The starting design is a 125-residue nanobody aimed at a DUF3224 domain-containing protein from Chloroflexota. All structures and effects on binding described here come from a prediction model, not from laboratory tests.

Target: MTQVFYSMLFTGKLASVEGVDNQRNGKLAAQSSRITSVAGPGGIRGSIEPIEGEETVFESLITMTERGIFQEHGSIAFGSNGNTLTFTTLGAGHIGPSAESGVNQGAVIFRVEGGEGQFEGATGLITSNFTTTRAGDVVDHQFGVIYTG

Starting design: QVQLQESGGGTVQPGGSLKLSCSAAPEFTKPGRIIGWFRQAPGQEREFVAGIVWSSGKTYYADSVKGRFTISRDNAMNAVYLQMNSVKAEDTAVYYCAAGFRSREPDLPSRYQYWGQGTQVTVSS

In silico complex, binder last:
């Protein structure tokens, strides 16, 4: 059993599902990057810098089950060689207004339901902390701890 | 562009056979994906029939069709087939092809992202 973890910033879009008003399709991507957090005399500074590596693609189906409460299922492909995990929601996801007008914020825990390639038989959890706009722009900070083979 | 398109529906006698086809866009025929067949009779909810995980070819069947129906795929054609044998009157329904994410619950419609328009199968003597 091997522990694999990642921290990634995904960006992309939510799109309506034709004829289904309580569903959205998500498609997001993340560049390989260096993410740092440095505490100093003035407090905390964070940065995200692109580095050499393959793109990661996140795809999902989101269903609103109650006001501000959702379920999400999907896949994450790390690179182009079929190293893909699939996931569902642990419990429920939550989304609501943020301090910024026109921007919603939310969080959800994904349960890893296996996968292919590196992720065959995988388990684990992923946390997502995200914002969305009315235009469907998404910024999604994810941290995953995944157990493989 | 066309996402999923069913074909092959029609009228068949009890005990007969029929083959349904689903043409899927390449974005649904890749790792992490499942293609499924559902059916809906008038006044009833959509019911899972069969599913196939694209990459591995692993298959799933509803108990009501196990041993009579076979799901298969053609990687080159991006197509999924449902061979229906020994059909019964109870198999009369609109059959839908659906594309979703591989999961432990392939029989749940909520796991499927896109749906075809459906093709009618009628079993009558």
């Amino acid at each position: 059993m091997t522990q694999v973890f990642y921290s990634m910033l995904f960006t992309g879009k939510l799109a309506s599902v034709e004829g289904v008003d309580n569903q959205r399709n998500g498609k997001l991507a993340a560049q390989s990057s260096r993410i740092t957090s440095v505490a100093g005399p003035g407090g905390i500074r964070g940065s995200i810098e692109p580095i050499e590596g393959e793109e990661t693609v996140f795809e999902s189906l989101i269903t609103m089950t109650e006001r501000g409460i959702f379920q999400e299922h999907g896949s994450i492909a790390f690179g182009s060689n079929g190293n893909t995990l699939t996931f569902t929601t642990l419990g429920a996801g939550h989304i609501g207004p943020s301090a910024e007008s026109g921007v919603n914020q939310g969080a959800v825990i994904f349960r890893v339901e296996g996968g292919e390639g590196q992720f065959e038989g995988a388990t684990g959890l992923i946390t997502s902390n995200f914002t969305t706009t009315r235009a469907g722009d998404v910024v999604d900070h994810q941290f995953g701890v995944i157990y493989t083979g | 562009q066309v996402q999923l398109q069913e074909s092959g529906g029609g009228t068949v006698q009890p005990g007969g056979s029929l083959k349904l086809s689903c043409s899927a866009a390449p974005e649904f025929t890749k790792p992490g994906r499942i293609i499924g067949w559902f059916r809906q009779a008038p006044g009833q909810e959509r019911e899972f029939v069969a599913g196939i995980v694209w990459s591995s070819g692993k298959t799933y069947y509803a108990d009501s069709v196990k041993g009579r129906f076979t799901i298969s795929r053609d990687n080159a054609m991006n197509a999924v087939y449902l061979q229906m044998n020994s059909v019964k009157a109870e198999d009369t329904a609109v059959y839908y092809c659906a594309a979703g994410f591989r999961s432990r619950e392939p029989d749940l419609p909520s796991r499927y992202q896109y749906w075809g328009q459906g093709t009618q199968v009628t079993v009558s003597s």

Residues are numbered sequentially along each chain, not by an antibody scheme, and mutations are always in the binder.

The nanobody sits mostly against the target's strands. In CDR1, K30 and R33 form salt bridges with target E59, while G32 and CDR2's S55 hydrogen-bond to target E116. In CDR3, F101 lies across target E59, S60 and H73 to S75, R102 reaches target T86, G115 and E116, and R111 pairs with target E113. Binder Q113 and Y114 hydrogen-bond to target N25.

## Candidate 1: S55Y and R104D

Binder S55 hydrogen-bonds to target E116, and R104 rests against target E113. What do S55Y and R104D do to predicted binding?

Result: Improvement. Both are carried forward into the running best.

Y55 lies against target G82 and E116. D104 makes a backbone hydrogen bond to target E113, despite their like charges, and binder R102 adds hydrogen bonds to target T86 and the E113 backbone. A better-seated CDR3 or the broader tyrosine surface could each explain the gain.

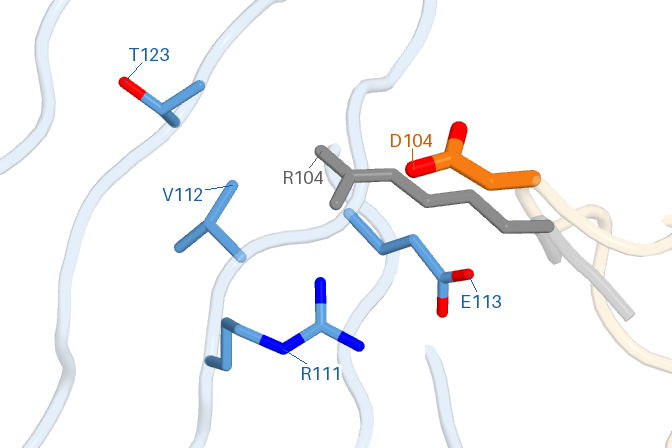
R104D near target V112 and E113, with the old side chain gray, the new one orange and target residues blue. Dashes in these pictures mark polar contacts in a single prediction; the discussion ignores those that don't recur across predictions.

## Candidate 2: Y55F, F101N and R102K

Binder Y55 touches target G82 and E116, F101 covers the patch around target G74, and R102 bonds to target T86, E113 and G114. Do Y55F, F101N and R102K reduce affinity?

Result: Yes, predicted affinity falls sharply.

The model cannot place this variant reliably. Asparagine lacks phenylalanine's broad face, and lysine offers fewer hydrogen bonds than arginine, so either loss could matter.

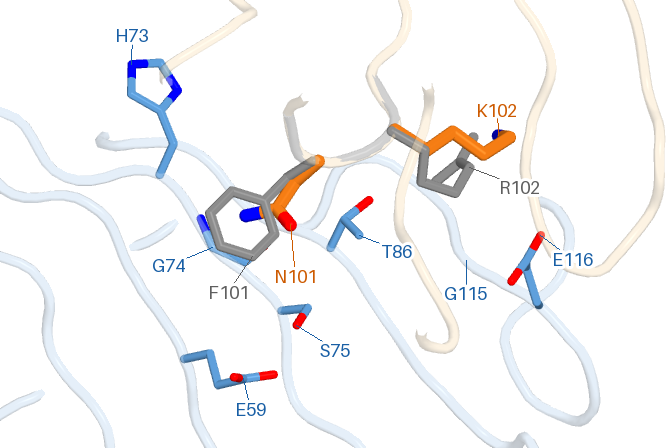
R102K and F101N laid onto the earlier design's pose, near target G74, T86 and E116.

## Candidate 3: P31S and S103T

Binder P31 rests on target G82, while S103 only grazes target E113. Are P31S and S103T an improvement or a regression?

Result: Neither; predicted binding is on par with the running best, which stays.

S31 hydrogen-bonds to target T84 and E116, and T103 to target E113. Binder R102 loses its packing against target E116, which may offset the new bonds.

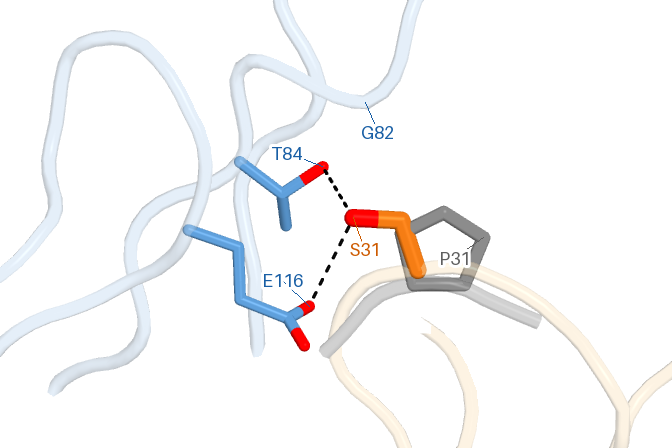
P31S beside target G82, T84 and E116.

## Candidate 4: P31L, G32T and R102F

Binder P31 touches target G82, the G32 backbone bonds to target E116, and R102 spans target T86 and E113 to E116. Do P31L, G32T and R102F weaken or strengthen binding?

Result: They weaken it greatly in the prediction.

No dependable pose emerges. A phenylalanine ring cannot reproduce arginine's hydrogen bonds, and the larger CDR1 residues may also crowd their loop.

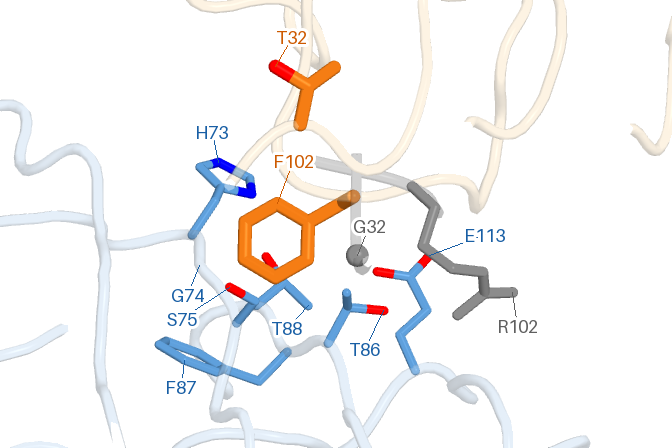
R102F and G32T laid onto the earlier design's pose, near target T86, T88 and E113.

## Candidate 5: P31S, V53T and S103T

Binder P31 sits on target G82, while V53 and S103 only brush target E116 and E113, respectively. What should P31S, V53T and S103T do to target engagement?

Result: Stronger engagement is predicted, and all three join the running best.

S31 and T103 form the bonds seen in candidate 3, so V53T is what separates the two outcomes. T53 itself hardly reaches the target, but nearby binder S56 now hydrogen-bonds to and lies against target E116. The threonine may help indirectly by settling CDR2.

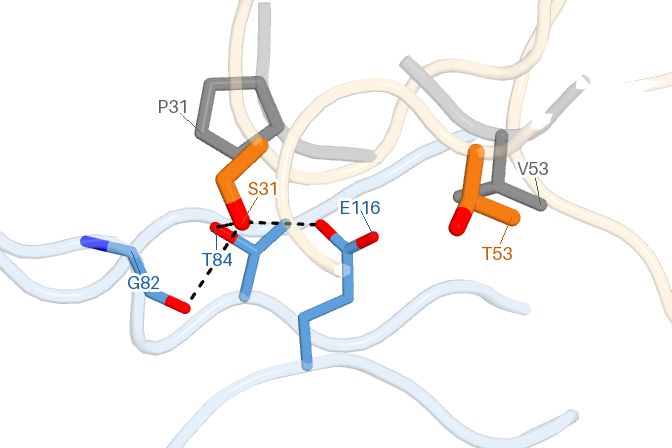
P31S and V53T near target G82, T84 and E116.

## Candidate 6: F101K, R102L and T103F

Binder F101 covers the target's G74 patch, R102 bonds to target T86 and E113, and T103 also bonds to that glutamate. How does predicted binding respond to F101K, R102L and T103F?

Result: A steep decline.

The model finds no convincing arrangement. Charge replaces a packing ring and hydrophobic groups replace hydrogen-bond donors, probably mismatching this whole stretch.

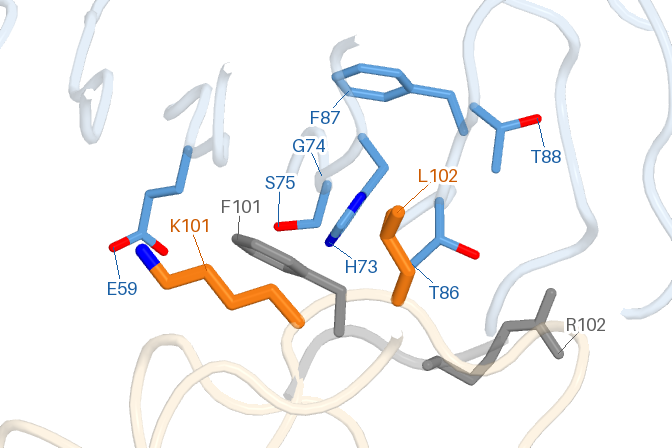
F101K and R102L laid onto the earlier design's pose, near target E59, G74 and T86.

## Candidate 7: Y55R, R102E and D104R

Binder Y55 contacts target N81 and G82, R102 bonds to target T86 and E113, and the D104 backbone also bonds to that glutamate. Do Y55R, R102E and D104R lower affinity?

Result: Yes, modelled affinity drops a long way.

R55 makes only glancing contact. E102 keeps the backbone bond to target T86 but brings negative charge close to target E116, from which binder S56 withdraws. R104 gains a salt bridge with target E113, apparently too little to compensate.

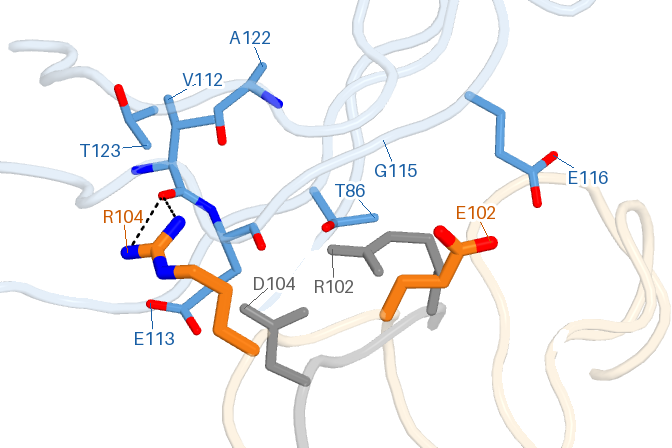
R102E and D104R near target T86, E113 and E116.

## Candidate 8: F28L and L108D

Neither F28 in CDR1 nor L108 in CDR3 touches the target consistently. Do F28L and L108D mark an advance or a setback?

Result: An advance in predicted binding. Both enter the running best.

The new residues make no lasting target contact either, so the contacts do not explain the gain. An effect on loop shape is possible.

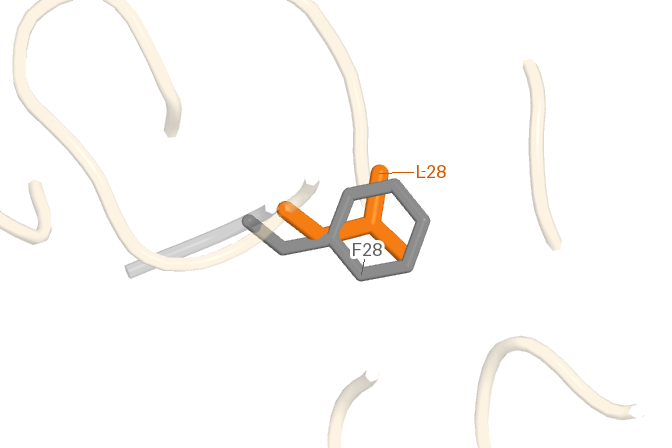
F28L, with no target residue close enough to be drawn.

## Candidate 9: S56G, R102E and E105Y

Binder S56 bonds to target E116, R102 bonds to target T86 and E113, and E105 sits near the like-charged target E113. Do S56G, R102E and E105Y loosen or tighten binding?

Result: They loosen predicted binding considerably.

G56 and Y105 scarcely meet the target, E102 again approaches target E116, and binder T103 and D104 lose their bonds to target E113. Removing the like charge at 105 seems a poor trade for these losses.

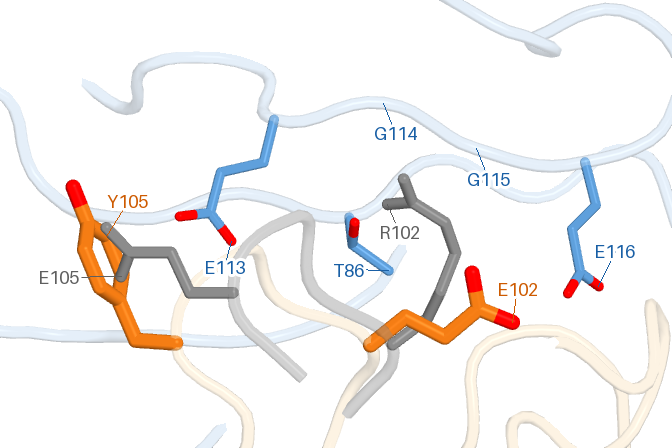
R102E and E105Y near target T86, E113 and E116.

## Candidate 10: S31I and R102L

Binder S31 hydrogen-bonds to target G82, T84 and E116, and R102 to target T86 and E113. What follows for engagement from S31I and R102L?

Result: Much weaker engagement is expected.

The variant has no trustworthy pose. Both new side chains are hydrophobic and probably cannot satisfy these polar partners.

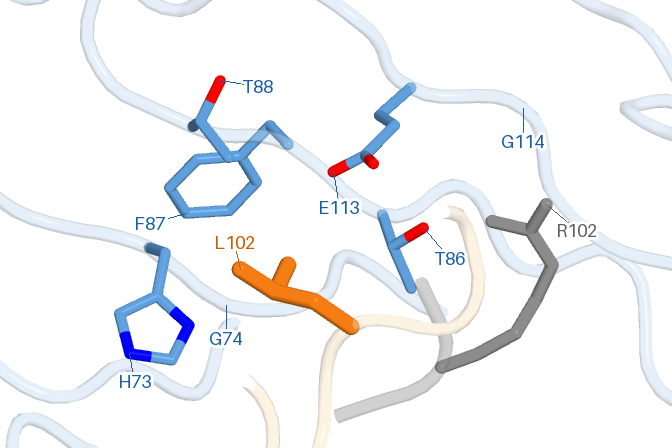
R102L laid onto the earlier design's pose, near target T86, E113 and G114.

## Candidate 11: R102K, D104T and Y114D

Binder R102 and D104 both bond to target E113, with R102 also holding target T86, while Y114 skims target N25. What is the predicted effect of R102K, D104T and Y114D?

Result: A large decline.

K102 keeps the backbone bond to target T86 and touches target E116, but neither it nor T104 bonds to target E113. D114 loses touch with the target, and binder Q113 loses its bond to target N25. Positive charge alone at 102 may not be enough.

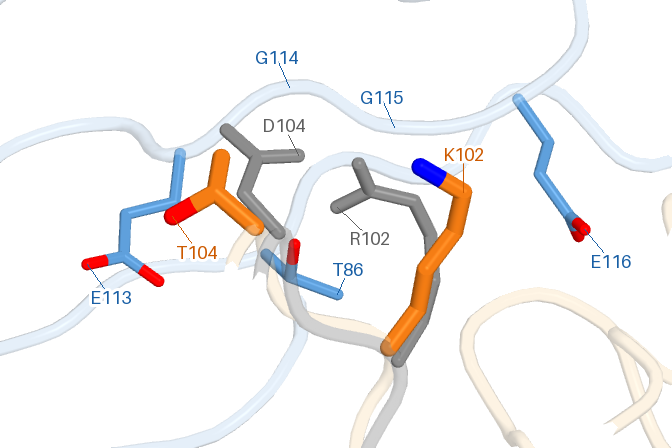
R102K and D104T near target T86, E113 and E116.

## Candidate 12: Y55R and D104R

Binder Y55 lies against target N81 and G82, bonding to the N81 backbone, and D104 bonds through its own backbone to target E113. Do Y55R and D104R cost affinity?

Result: Yes, predicted affinity decreases.

R55 keeps the bond to target N81. R104 touches target E113 without a salt bridge, and both positions 103 and 104 lose their hydrogen bonds to it. The drop is milder than in candidate 7, consistent with R102E adding harm there, although the backgrounds differ.

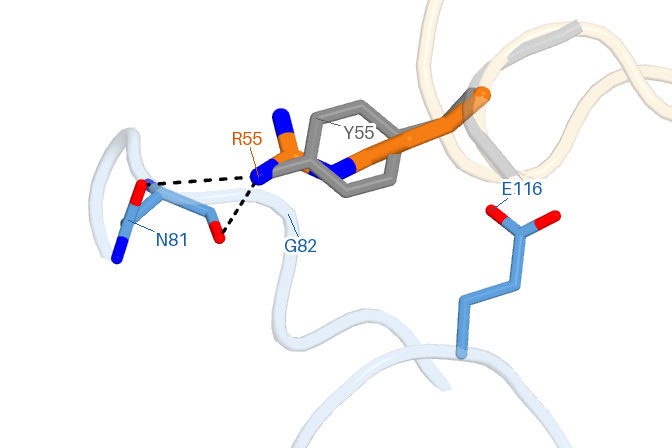
Y55R beside target N81, G82 and E116.

## Candidate 13: R33E, F101L and Y114G

Binder R33 pairs with target E59, F101 covers the adjoining patch, and Y114 grazes target N25. Do R33E, F101L and Y114G improve on the running best or fall behind it?

Result: They fall far behind in predicted binding.

No clear binding mode appears. E33 would face another negative charge, and leucine may cover the patch less well than a flat ring.

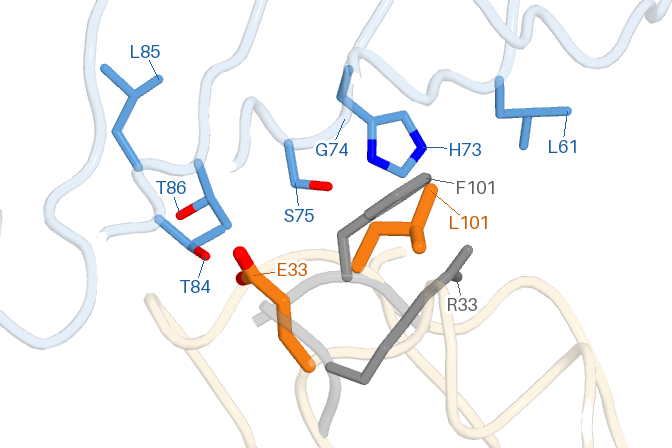
F101L and R33E laid onto the earlier design's pose, near target H73, G74 and S75.

## Candidate 14: K30Y and R111L

Binder K30 forms a salt bridge with target E59, though it also sits near target K27, and binder R111 pairs with target E113. Do K30Y and R111L weaken or strengthen binding?

Result: They weaken computed binding substantially.

The placement becomes uncertain, plausibly because both glutamates lose a positive partner at once.

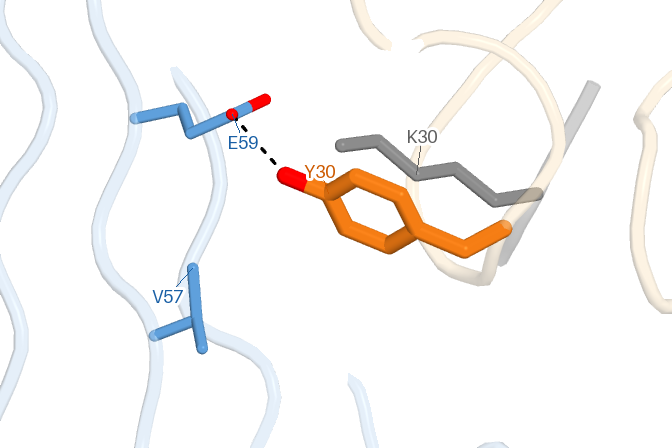
K30Y near target V57 and E59.

## Candidate 15: Y55S, F101G and R111E

Binder Y55 rests on target N81 and G82, F101 on the target's G74 patch, and R111 pairs with target E113. How should Y55S, F101G and R111E affect engagement?

Result: Far weaker engagement is predicted.

The model settles on no reliable pose. Stripping both rings and turning an attraction into a repulsion probably leaves too little support.

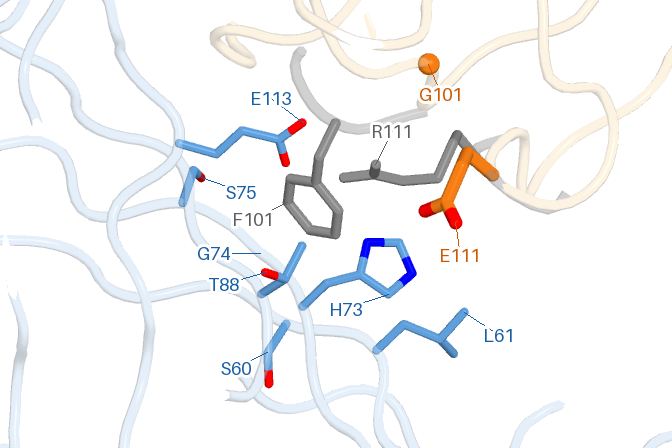
F101G and R111E laid onto the earlier design's pose, near target H73, G74 and E113.

## Candidate 16: S56A, T103K and D104R

Binder S56 hydrogen-bonds to target E116, and T103 and D104 to target E113. Where do S56A, T103K and D104R take predicted binding?

Result: Sharply down.

A56 touches target E116 without bonding, and K103 hardly reaches target E113. R104 rests on that glutamate but bonds to the backbone of target A122. Added positive charge seems not to replace well-placed hydrogen bonds.

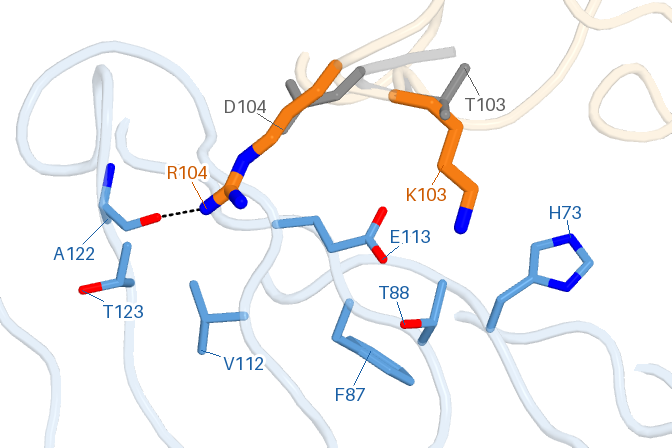
D104R and T103K near target T88, E113 and A122.

## The overall best

Candidate 8 is the overall best, carrying F28L, P31S, V53T, S55Y, S103T, R104D and L108D. Its predicted binding is far better than the starting design's, and its interface is modelled with confidence.

Final design: QVQLQESGGGTVQPGGSLKLSCSAAPELTKSGRIIGWFRQAPGQEREFVAGITWYSGKTYYADSVKGRFTISRDNAMNAVYLQMNSVKAEDTAVYYCAAGFRTDEPDDPSRYQYWGQGTQVTVSS

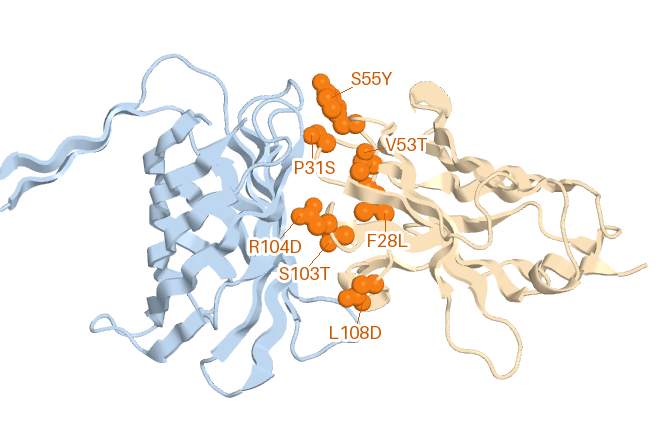
The final complex, with the target pale blue, the binder pale orange and side chains that differ from the start as orange spheres.

## What this target wants

The predictions favor an aromatic ring at binder position 101, over the target's G74 patch, and arginine at 102, bonding to target T86 and the E113 backbone. Every candidate replacing either fares far worse, though always alongside other mutations. They also favor positive partners for the target's glutamates: binder K30 and R33 for E59, and binder R111 for E113.

Around this core, the favored design uses small hydroxyl side chains, with binder S31 and S56 bonding to target E116 and binder T103 to target E113. Binder Y55 covers target N81 and G82, and threonine at 53 appears to help indirectly.

The predictions argue against hydrophobic or acidic residues at binder position 102, and against giving up the established salt bridges. Nor do they reward positive charge everywhere: binder D104 sits beside target E113 in the best design, while every candidate restoring arginine there does worse.